# Antibody Fv variants against a DUF6950 domain-containing protein

The target was the DUF6950 domain-containing protein from Limimaricola cinnabarinus.

Target sequence: MAGRLQRGTHDCLTAACATSLALWGRDPLAGGPPRYRTFTAAQRIIRAAGGILAWSRQTFEGAGMRLTDTPGPGDLALIETSRAKGGATYALCIGTGEYAAKATDGLAIVQGEIIGAWAWE

Starting Fv, with each chain numbered sequentially: VH: EVKLVESGGGLVAPGGSLKLSCAASGFTFNSDGDSWVRQTPEKRLEWVAYIDKDGSDKYYPDTVKGRFTISRDNAKNTLYLQMSSLKSEDTAIYYCIRKINGKKYWGQGTTLTVSS VL: DVLMTQTPLSLPVSLGDQASISCRSSQTFVGDYFIYYLEWYLQKPGQSPKLLIYRASLRFSGVPDRFSGSGSGTDFTLKISRVEAEDLGVYYCFQYYKDNRTFGGGTKLEIK

This is the structural model for those sequences.
């Protein structure tokens, strides 16, 4: 059972991966969503993997995705939202430099530096 | 390809001032943030200035704060470092670093020597 | 401020050897998601430094896959699986954490 987060990375992750599954027929979370109930529990999982980039690479590349520097529409991305806090969100590329992420009240268009991006091929 | 060329280095007496320039050749680009880094005669690399994308945030280490000022002219695609109250320990090769379309570019360096 | 300590200061090798260079930061992490803004550079004689690895583990465009970066927390490593003559020079780590930006002291990779 997937954990719940109020403003959770979990919601952004599962939304982005579900959309990728719907678009491409392949699930970036092939081993199931990560299990955690709090942000602190998620941080422990992320830290144990070596950081959110390392966790994302292990998970998405393990599911068969490839890391890319130039994501296109429908590709999965991890976008920096705050350098000062080390914040990031999962999103889908919708165009050059534009990404759609799950927000509390729907979708938000985010812009930012790409931490990592993945494509099915 | 983007190429960066620094200029304005030279020999200056202690207490003097000098302004370095860094011009990009090629197409005009939006910068995502720019820096000056110096390399001492002992080969240590030291960051000395940063300016963000829109120029609103500038950062300096304590060793140069109040003496060095970074600025940028986007119309001329040129980065500047104004240096004043120069000391012998400021002797170094000064590199500009510009982040353009997610990529960092280093210039060739210009040498500042502060000596009596 | 973040202090970056590199070891060793000098690393003599034979061509074809594996080389390993360590960089340790004075702080445990850089944010809630442990994004490590750590880079590795190579400076060859007479040249400006060139980026090899960013975000601790990502190879920059055109960098051969014999270069790999790893690490988390405060400890980071650059490995070269088979040293070639073009790999000789001084390696620097660099971390930008918050408003501080700090280079390591350098490691000279040289022939025995």
């Amino acid at each position: 059972m997937a954990g719940r987060l109020q403003r959770g990375t979990h919601d952004c992750l599962t939304a982005a991966c579900a959309t990728s599954l719907a678009l491409w027929g392949r699930d970036p979370l092939a081993g199931g969503p990560p299990r955690y109930r709090t942000f602190t529990a998620a941080q422990r999982i992320i830290r144990a993997a070596g950081g959110i980039l390392a966790w994302s690479r292990q998970t998405f590349e393990g599911a068969g995705m490839r890391l890319t520097d130039t994501p296109g529409p429908g590709d999965l991305a991890l976008i920096e939202t705050s350098r000062a806090k080390g914040g990031a969100t999962y999103a889908l590329c919708i165009g050059t430099g534009e990404y759609a992420a799950k927000a509390t009240d729907g979708l938000a268009i985010v812009q930012g530096e790409i931490i990592g991006a993945w494509a099915w091929e | 390809e983007v190429k960066l060329v620094e200029s304005g280095g030279g020999l200056v007496a202690p207490g003097g001032s000098l302004k370095l320039s860094c011009a990009a050749s090629g197409f005009t680009f939006n910068s995502d943030g720019d820096s000056w880094v110096r390399q001492t005669p002992e080969k240590r690399l030291e960051w000395v200035a940063y300016i963000d994308k829109d120029g609103s945030d500038k950062y300096y280490p304590d060793t140069v704060k109040g003496r060095f000022t970074i600025s940028r002219d986007n119309a001329k695609n040129t980065l500047y470092l104004q240096m004043s109250s120069l000391k012998s320990e400021d002797t170094a090769i000064y590199y500009c670093i510009r982040k353009i379309n997610g990529k960092k570019y280093w210039g060739q360096g210009t040498t500042l020597t502060v000596s009596s | 401020d973040v202090l970056m300590t590199q070891t060793p200061l000098s690393l003599p090798v034979s061509l074809g050897d594996q080389a390993s260079i360590s960089c340790r930061s004075s702080q445990t992490f850089v944010g809630d998601y442990f994004i490590y803004y750590l880079e590795w550079y190579l400076q060859k004689p007479g040249q400006s430094p060139k980026l090899l690895i960013y975000r601790a583990s990502l190879r920059f465009s055109g960098v051969p896959d014999r270069f790999s970066g790893s690490g988390s927390g405060t400890d980071f490593t650059l490995k070269i699986s088979r040293v070639e003559a073009e790999d000789l020079g001084v390696y620097y780590c660099f971390q930008y954490y918050k408003d501080n930006r700090t280079f390591g002291g350098g490691t000279k990779l040289e022939i025995k």

All structures and effects on binding were computed predictions, not measurements.

## Light CDR1 and the target helices

Against the template (the best design so far, initially the starting one), light F34M likely lost on binding by a wide margin. Light F34, in CDR1, had rested against helical target residues Q43 and R47. The variant could not be placed reliably, but flexible methionine may have been a poor substitute for a flat ring beside these long side chains.

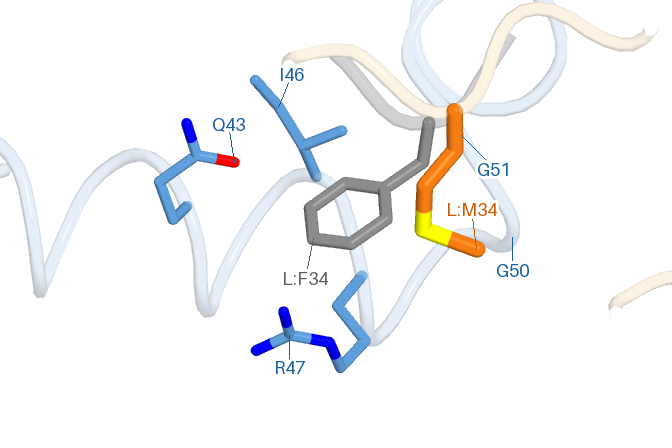
Light F34M is shown near target Q43, I46 and R47, with the old side chain gray, the new one orange and target residues blue. Here and below, any dashes link polar atoms that lie close in one sampled model; some don't hold up in repeat predictions, and the text doesn't count them.

With light G31P+Y33K+F34I, predicted affinity fell steeply and the pose became uncertain. Light G31 had only grazed target K85 and G86. Light Y33, however, had lain among target T9, F39, I46, I52 and G87, hydrogen bonding to T9 and, backbone to backbone, to I52. Putting a charge in this mostly nonpolar site was a plausible cost, though the lost F34 ring or the rigid proline could also have mattered.

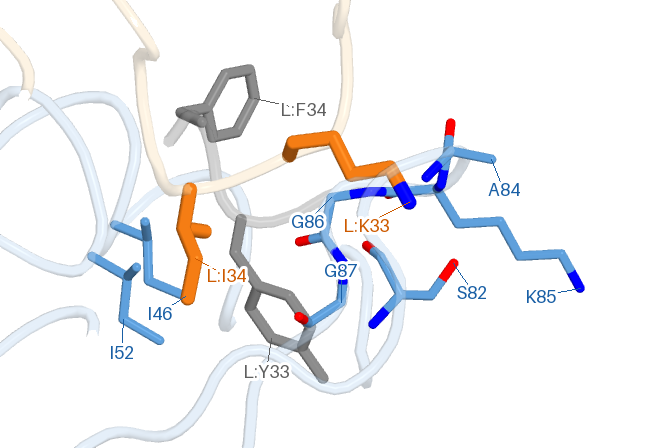
Light Y33K and F34I are laid onto the template's pose near target I46, I52 and S82 to G87.

What light F34Y did to predicted binding, relative to the template, was reduce it. No dependable pose emerged, but the loss was smaller than with methionine. This suggested that keeping a ring beside target Q43 and R47 helped, while the added hydroxyl was poorly accommodated.

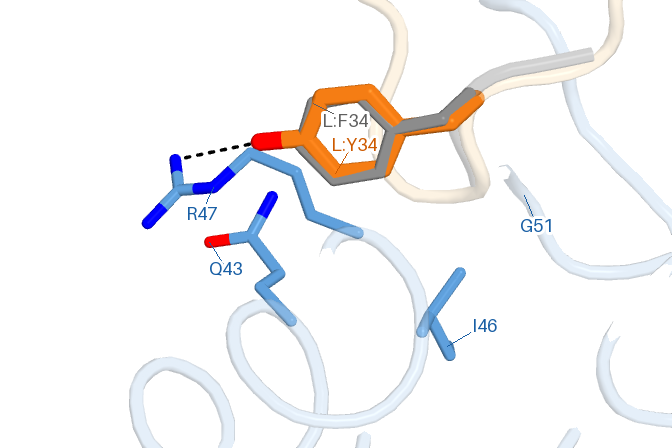
Light F34Y is shown with target Q43, I46, R47 and G51.

## Heavy CDR3 and light CDR1

Against the template, heavy K99A likely lost on binding. This CDR3 lysine had formed a salt bridge with target loop residue E113 while sitting near the like charge of target R83. Alanine could do neither, and although its placement was unresolved, the result implied that the attraction had been worth more than the repulsion cost.

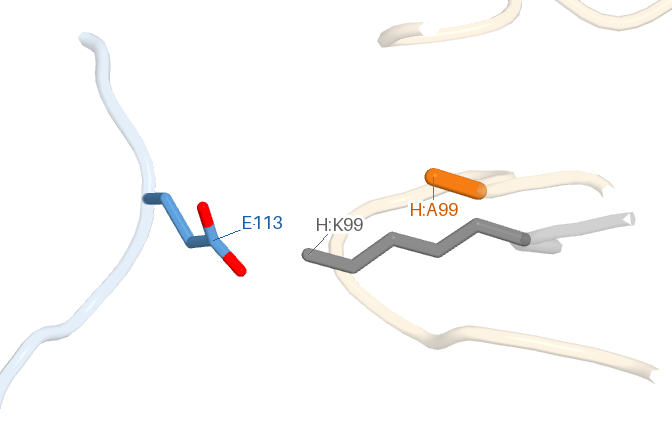
Heavy K99A is shown with target E113.

The binder was next modified through heavy K99Y with light F34I+Y37R, and its predicted affinity dropped sharply. Besides the heavy K99 salt bridge and the light F34 ring, this variant gave up light Y37, which had hydrogen bonded to target E80 and leaned on target R83. Arginine might pair with E80 but be repelled by R83. The model settled on no clear pose, and the three effects could not be separated.

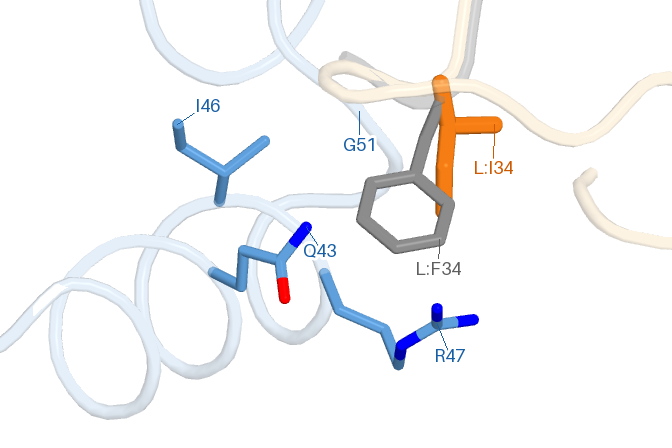
Light F34I is shown with target Q43, I46, R47 and G51.

The effect of light I35E+Y36F+Y37W was to reduce predicted binding greatly. Light I35 had nestled against target I52 and I115, an unfavorable setting for a carboxylate. Light Y36 had only brushed target G50 and G51, while tryptophan at light 37 removed the hydroxyl available to target E80. Any of these mutations could have contributed, and the new contacts remained unknown.

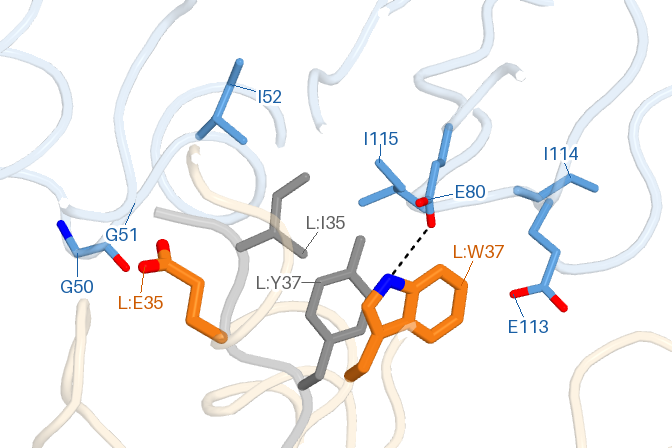
Light I35E and Y37W are shown near target I52, E80, E113 and I115.

Light D32N likely bound far less well than the template. The CDR1 aspartate had lain against target F39 and made hydrogen bonds involving backbone with target Q43 and K85. Asparagine is nearly the same size, yet it yielded no trustworthy pose. The charge may have mattered near target K85, or for the loop's shape, but the contacts did not explain so large a loss.

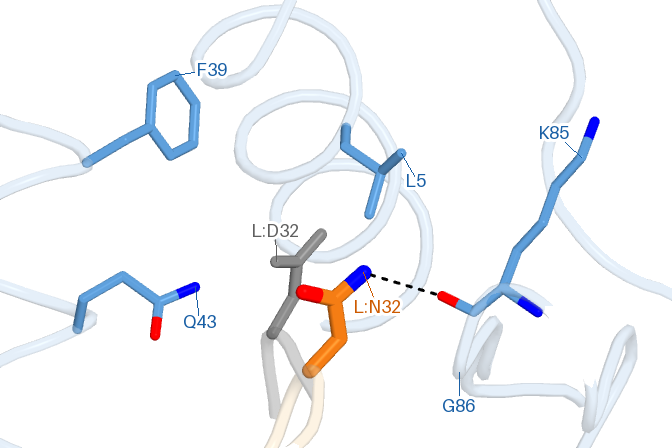
Light D32N is shown near target F39, Q43 and K85.

## The rim and neighboring loops

With heavy D32Y and light S57L+K98Y+N100S, predicted affinity declined. Heavy D32 and light N100 had lacked persistent target contacts, light S57 had skimmed target L53 and R57, and light K98 had just reached target A84. These marginal contacts offered no explanation, and the variant's pose was uncertain.

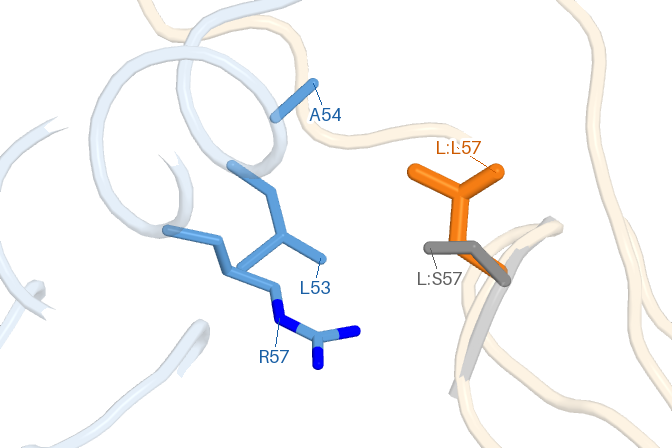
Light S57L is laid onto the template's pose beside target L53, A54 and R57.

What heavy K99E with light G31P+I35D+Y54I did to predicted binding was cut it severely. The variant reversed the charge facing target E113 and put an acid where light I35 had met two target isoleucines. It also stiffened light CDR1 and replaced a framework tyrosine that had grazed target D69. The two acids were plausible liabilities, but neither was tested alone and no reliable pose resulted.

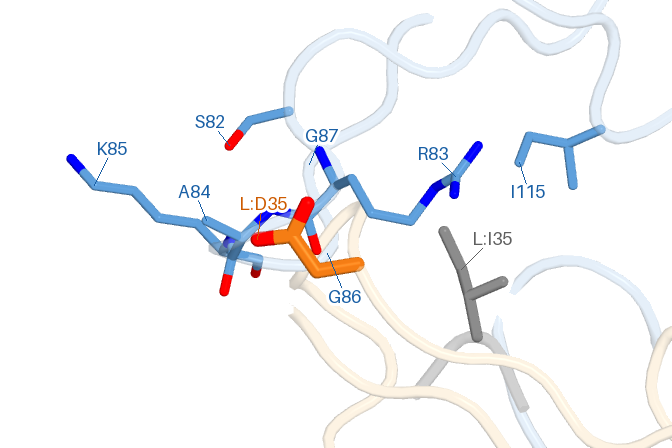
Light I35D is laid onto the template's pose near target S82 to G87 and I115.

Against the template, heavy F29Y likely won on binding, and it was carried forward. Neither residue at this CDR1 position made lasting contact with the target, so contacts did not account for the gain. An indirect effect on loop conformation was possible.

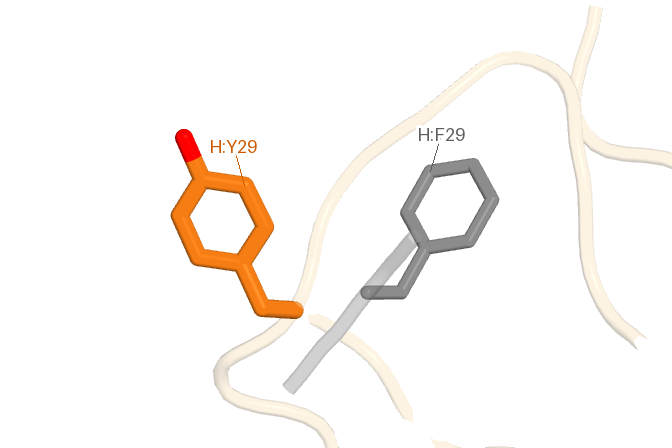
Heavy F29Y is shown with no target residue close enough to draw.

## Light-chain contacts with the helical surface

When the binder was modified through light F34N, its predicted affinity plunged. In the current template the ring lay against target I46 as well as Q43 and R47. The variant could not be positioned with confidence, but a small polar amide would cover little of this surface. Together with methionine and tyrosine, it pointed to a need for a flat, nonpolar side chain.

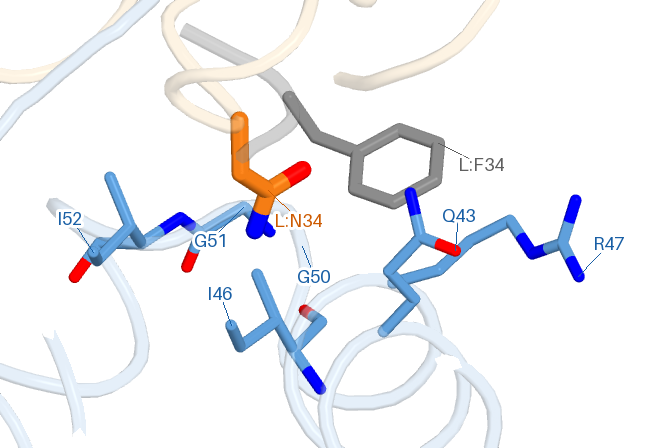
Light F34N is laid onto the template's pose near target Q43, I46 and R47.

Light D32L+L58F+Y96F greatly reduced predicted binding relative to the template. Light D32 had still contacted target F39 and Q43, light L58 in CDR2 had fitted against target L53, R57 and L67, and light Y96 had had no regular partner. The pose was unresolved. Losing the aspartate, as in light D32N, could have been enough, leaving the two phenylalanines unjudged.

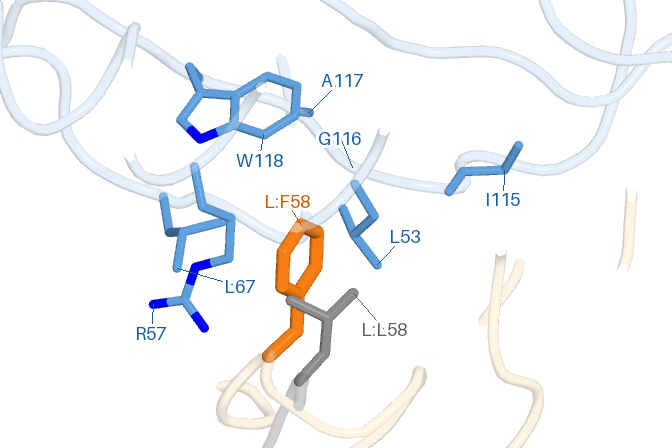
Light L58F is shown near target L53, R57 and L67.

Against the template, light Y33I likely lost heavily on binding. Isoleucine remained hydrophobic but had no hydroxyl for target T9 and less reach across target F39, I46 and I52. Although the new arrangement was unclear, the result suggested that nonpolar character alone could not fill this site.

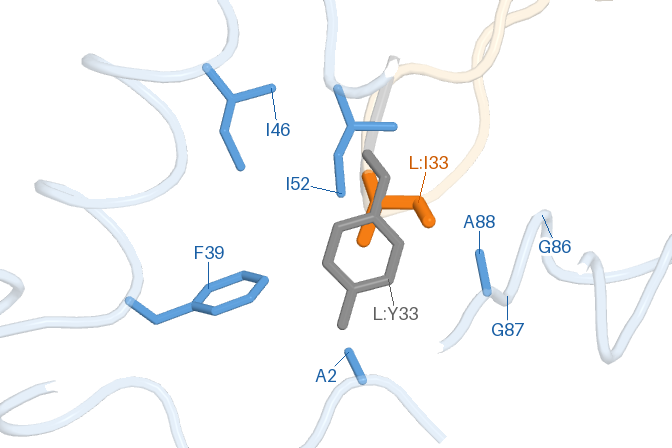
Light Y33I is shown near target F39, I46, I52 and G87.

## Light CDR2, light CDR3 and the surface around target I115

Heavy D32H with light R55Y+Y97F+R101H raised predicted affinity, and this variant became the template. Heavy H32 reached target G112 and E113, where the aspartate had made no sustained contact, and heavy K99 gained packing against E113. Light R55 had contacted target L53, E113 and I115, forming a salt bridge with E113, whereas tyrosine kept only I115. Light F97 newly brushed target R83 and A84, and light R101H removed a positive charge near R83.

Relief of like charges near target E113 and R83 may have outweighed the loss of that salt bridge and of a backbone hydrogen bond between light S57 and target R57. No single mutation could be credited.

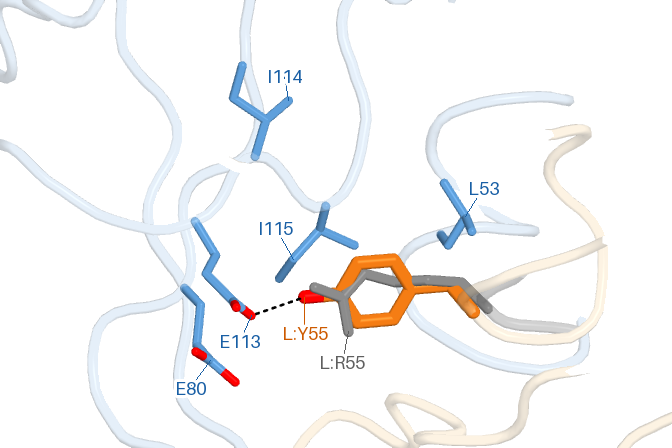
Light R55Y is shown near target L53, E80, E113 and I115.

What light V30A+I35V+S57I did to predicted binding was improve it, and all three mutations were kept. Light I57 settled against helical target L53 and A54, where serine had scarcely reached L53 and R57. Light V35 retained target I115 but gave up I52 and G86, and light 30 had no stable contact before or after. Light Y55 also gained target L53, and heavy K99 no longer sat near target R83. Fuller nonpolar coverage of L53 was a plausible explanation, though it was not isolated. The earlier group containing light S57L had lost, so a hydrophobic residue here did not guarantee a gain.

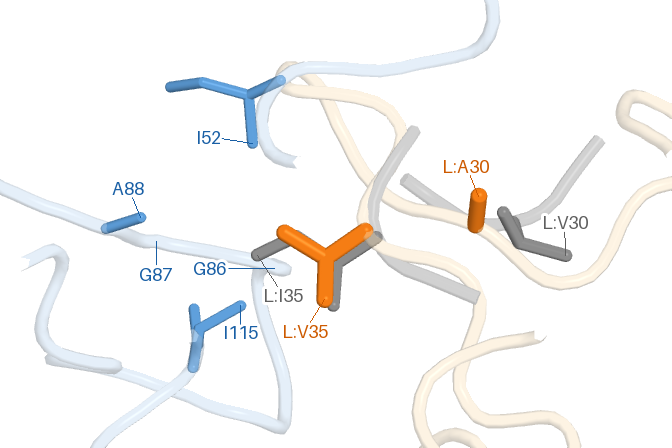
Light I35V and V30A are shown near target I52, G86, G87 and I115.

Against the template, light K98L likely lost on binding. Lysine and leucine at this CDR3 position both rested on target A84, so the local contact did not explain the decline. A separate salt bridge between heavy K103 and target D69 disappeared, perhaps reflecting a shift in how the Fv sat.

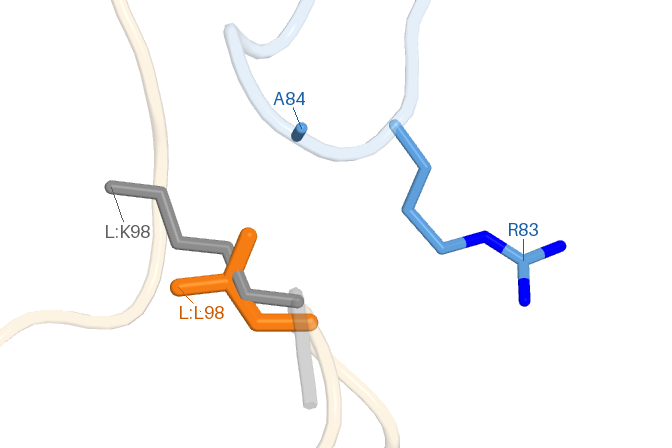
Light K98L is shown with target R83 and A84.

## The resulting design

The best design carried heavy F29Y+D32H and light V30A+I35V+R55Y+S57I+Y97F+R101H. It was predicted to bind far better than the starting Fv, with moderate confidence in the modelled interface.

Final sequence: VH: EVKLVESGGGLVAPGGSLKLSCAASGFTYNSHGDSWVRQTPEKRLEWVAYIDKDGSDKYYPDTVKGRFTISRDNAKNTLYLQMSSLKSEDTAIYYCIRKINGKKYWGQGTTLTVSS VL: DVLMTQTPLSLPVSLGDQASISCRSSQTFAGDYFVYYLEWYLQKPGQSPKLLIYYAILRFSGVPDRFSGSGSGTDFTLKISRVEAEDLGVYYCFQYFKDNHTFGGGTKLEIK

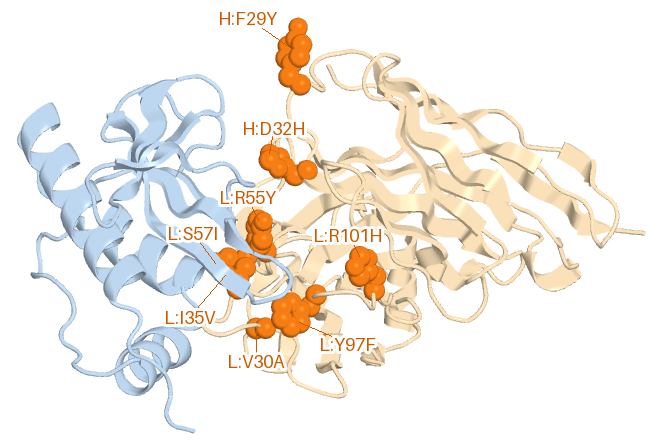
The final complex is shown with the target pale blue, the binder pale orange and side chains that differ from the start as orange spheres.

## What the predictions favored

Light CDR1 carried the core of the modelled interface. The predictions favored aspartate at light 32 beside target F39 and Q43, tyrosine at light 33 reaching target T9, F39 and I52, and phenylalanine at light 34 against target Q43, I46 and R47. Every replacement tried at these positions lowered predicted binding, even conservative ones. Light Y37 supplied a hydrogen bond to target E80, although it was never tested alone.

The patch formed by target L53, A54 and I115 appeared to suit nonpolar and aromatic side chains, supplied by light V35, Y55, I57 and L58. Target E113 and D69 were met by heavy K99 and K103, with heavy H32 also against E113. Target R83 was flanked by uncharged tyrosines at heavy 50, light 37 and light 96. Outside the contact surface, tyrosine was favored at heavy 29.

The predictions argued against altering light 32 to 34, removing the heavy K99 charge or replacing light K98 with leucine. More tentatively, since the evidence came from combined mutations, they discouraged acids at light 35 and extra positive charge near target R83.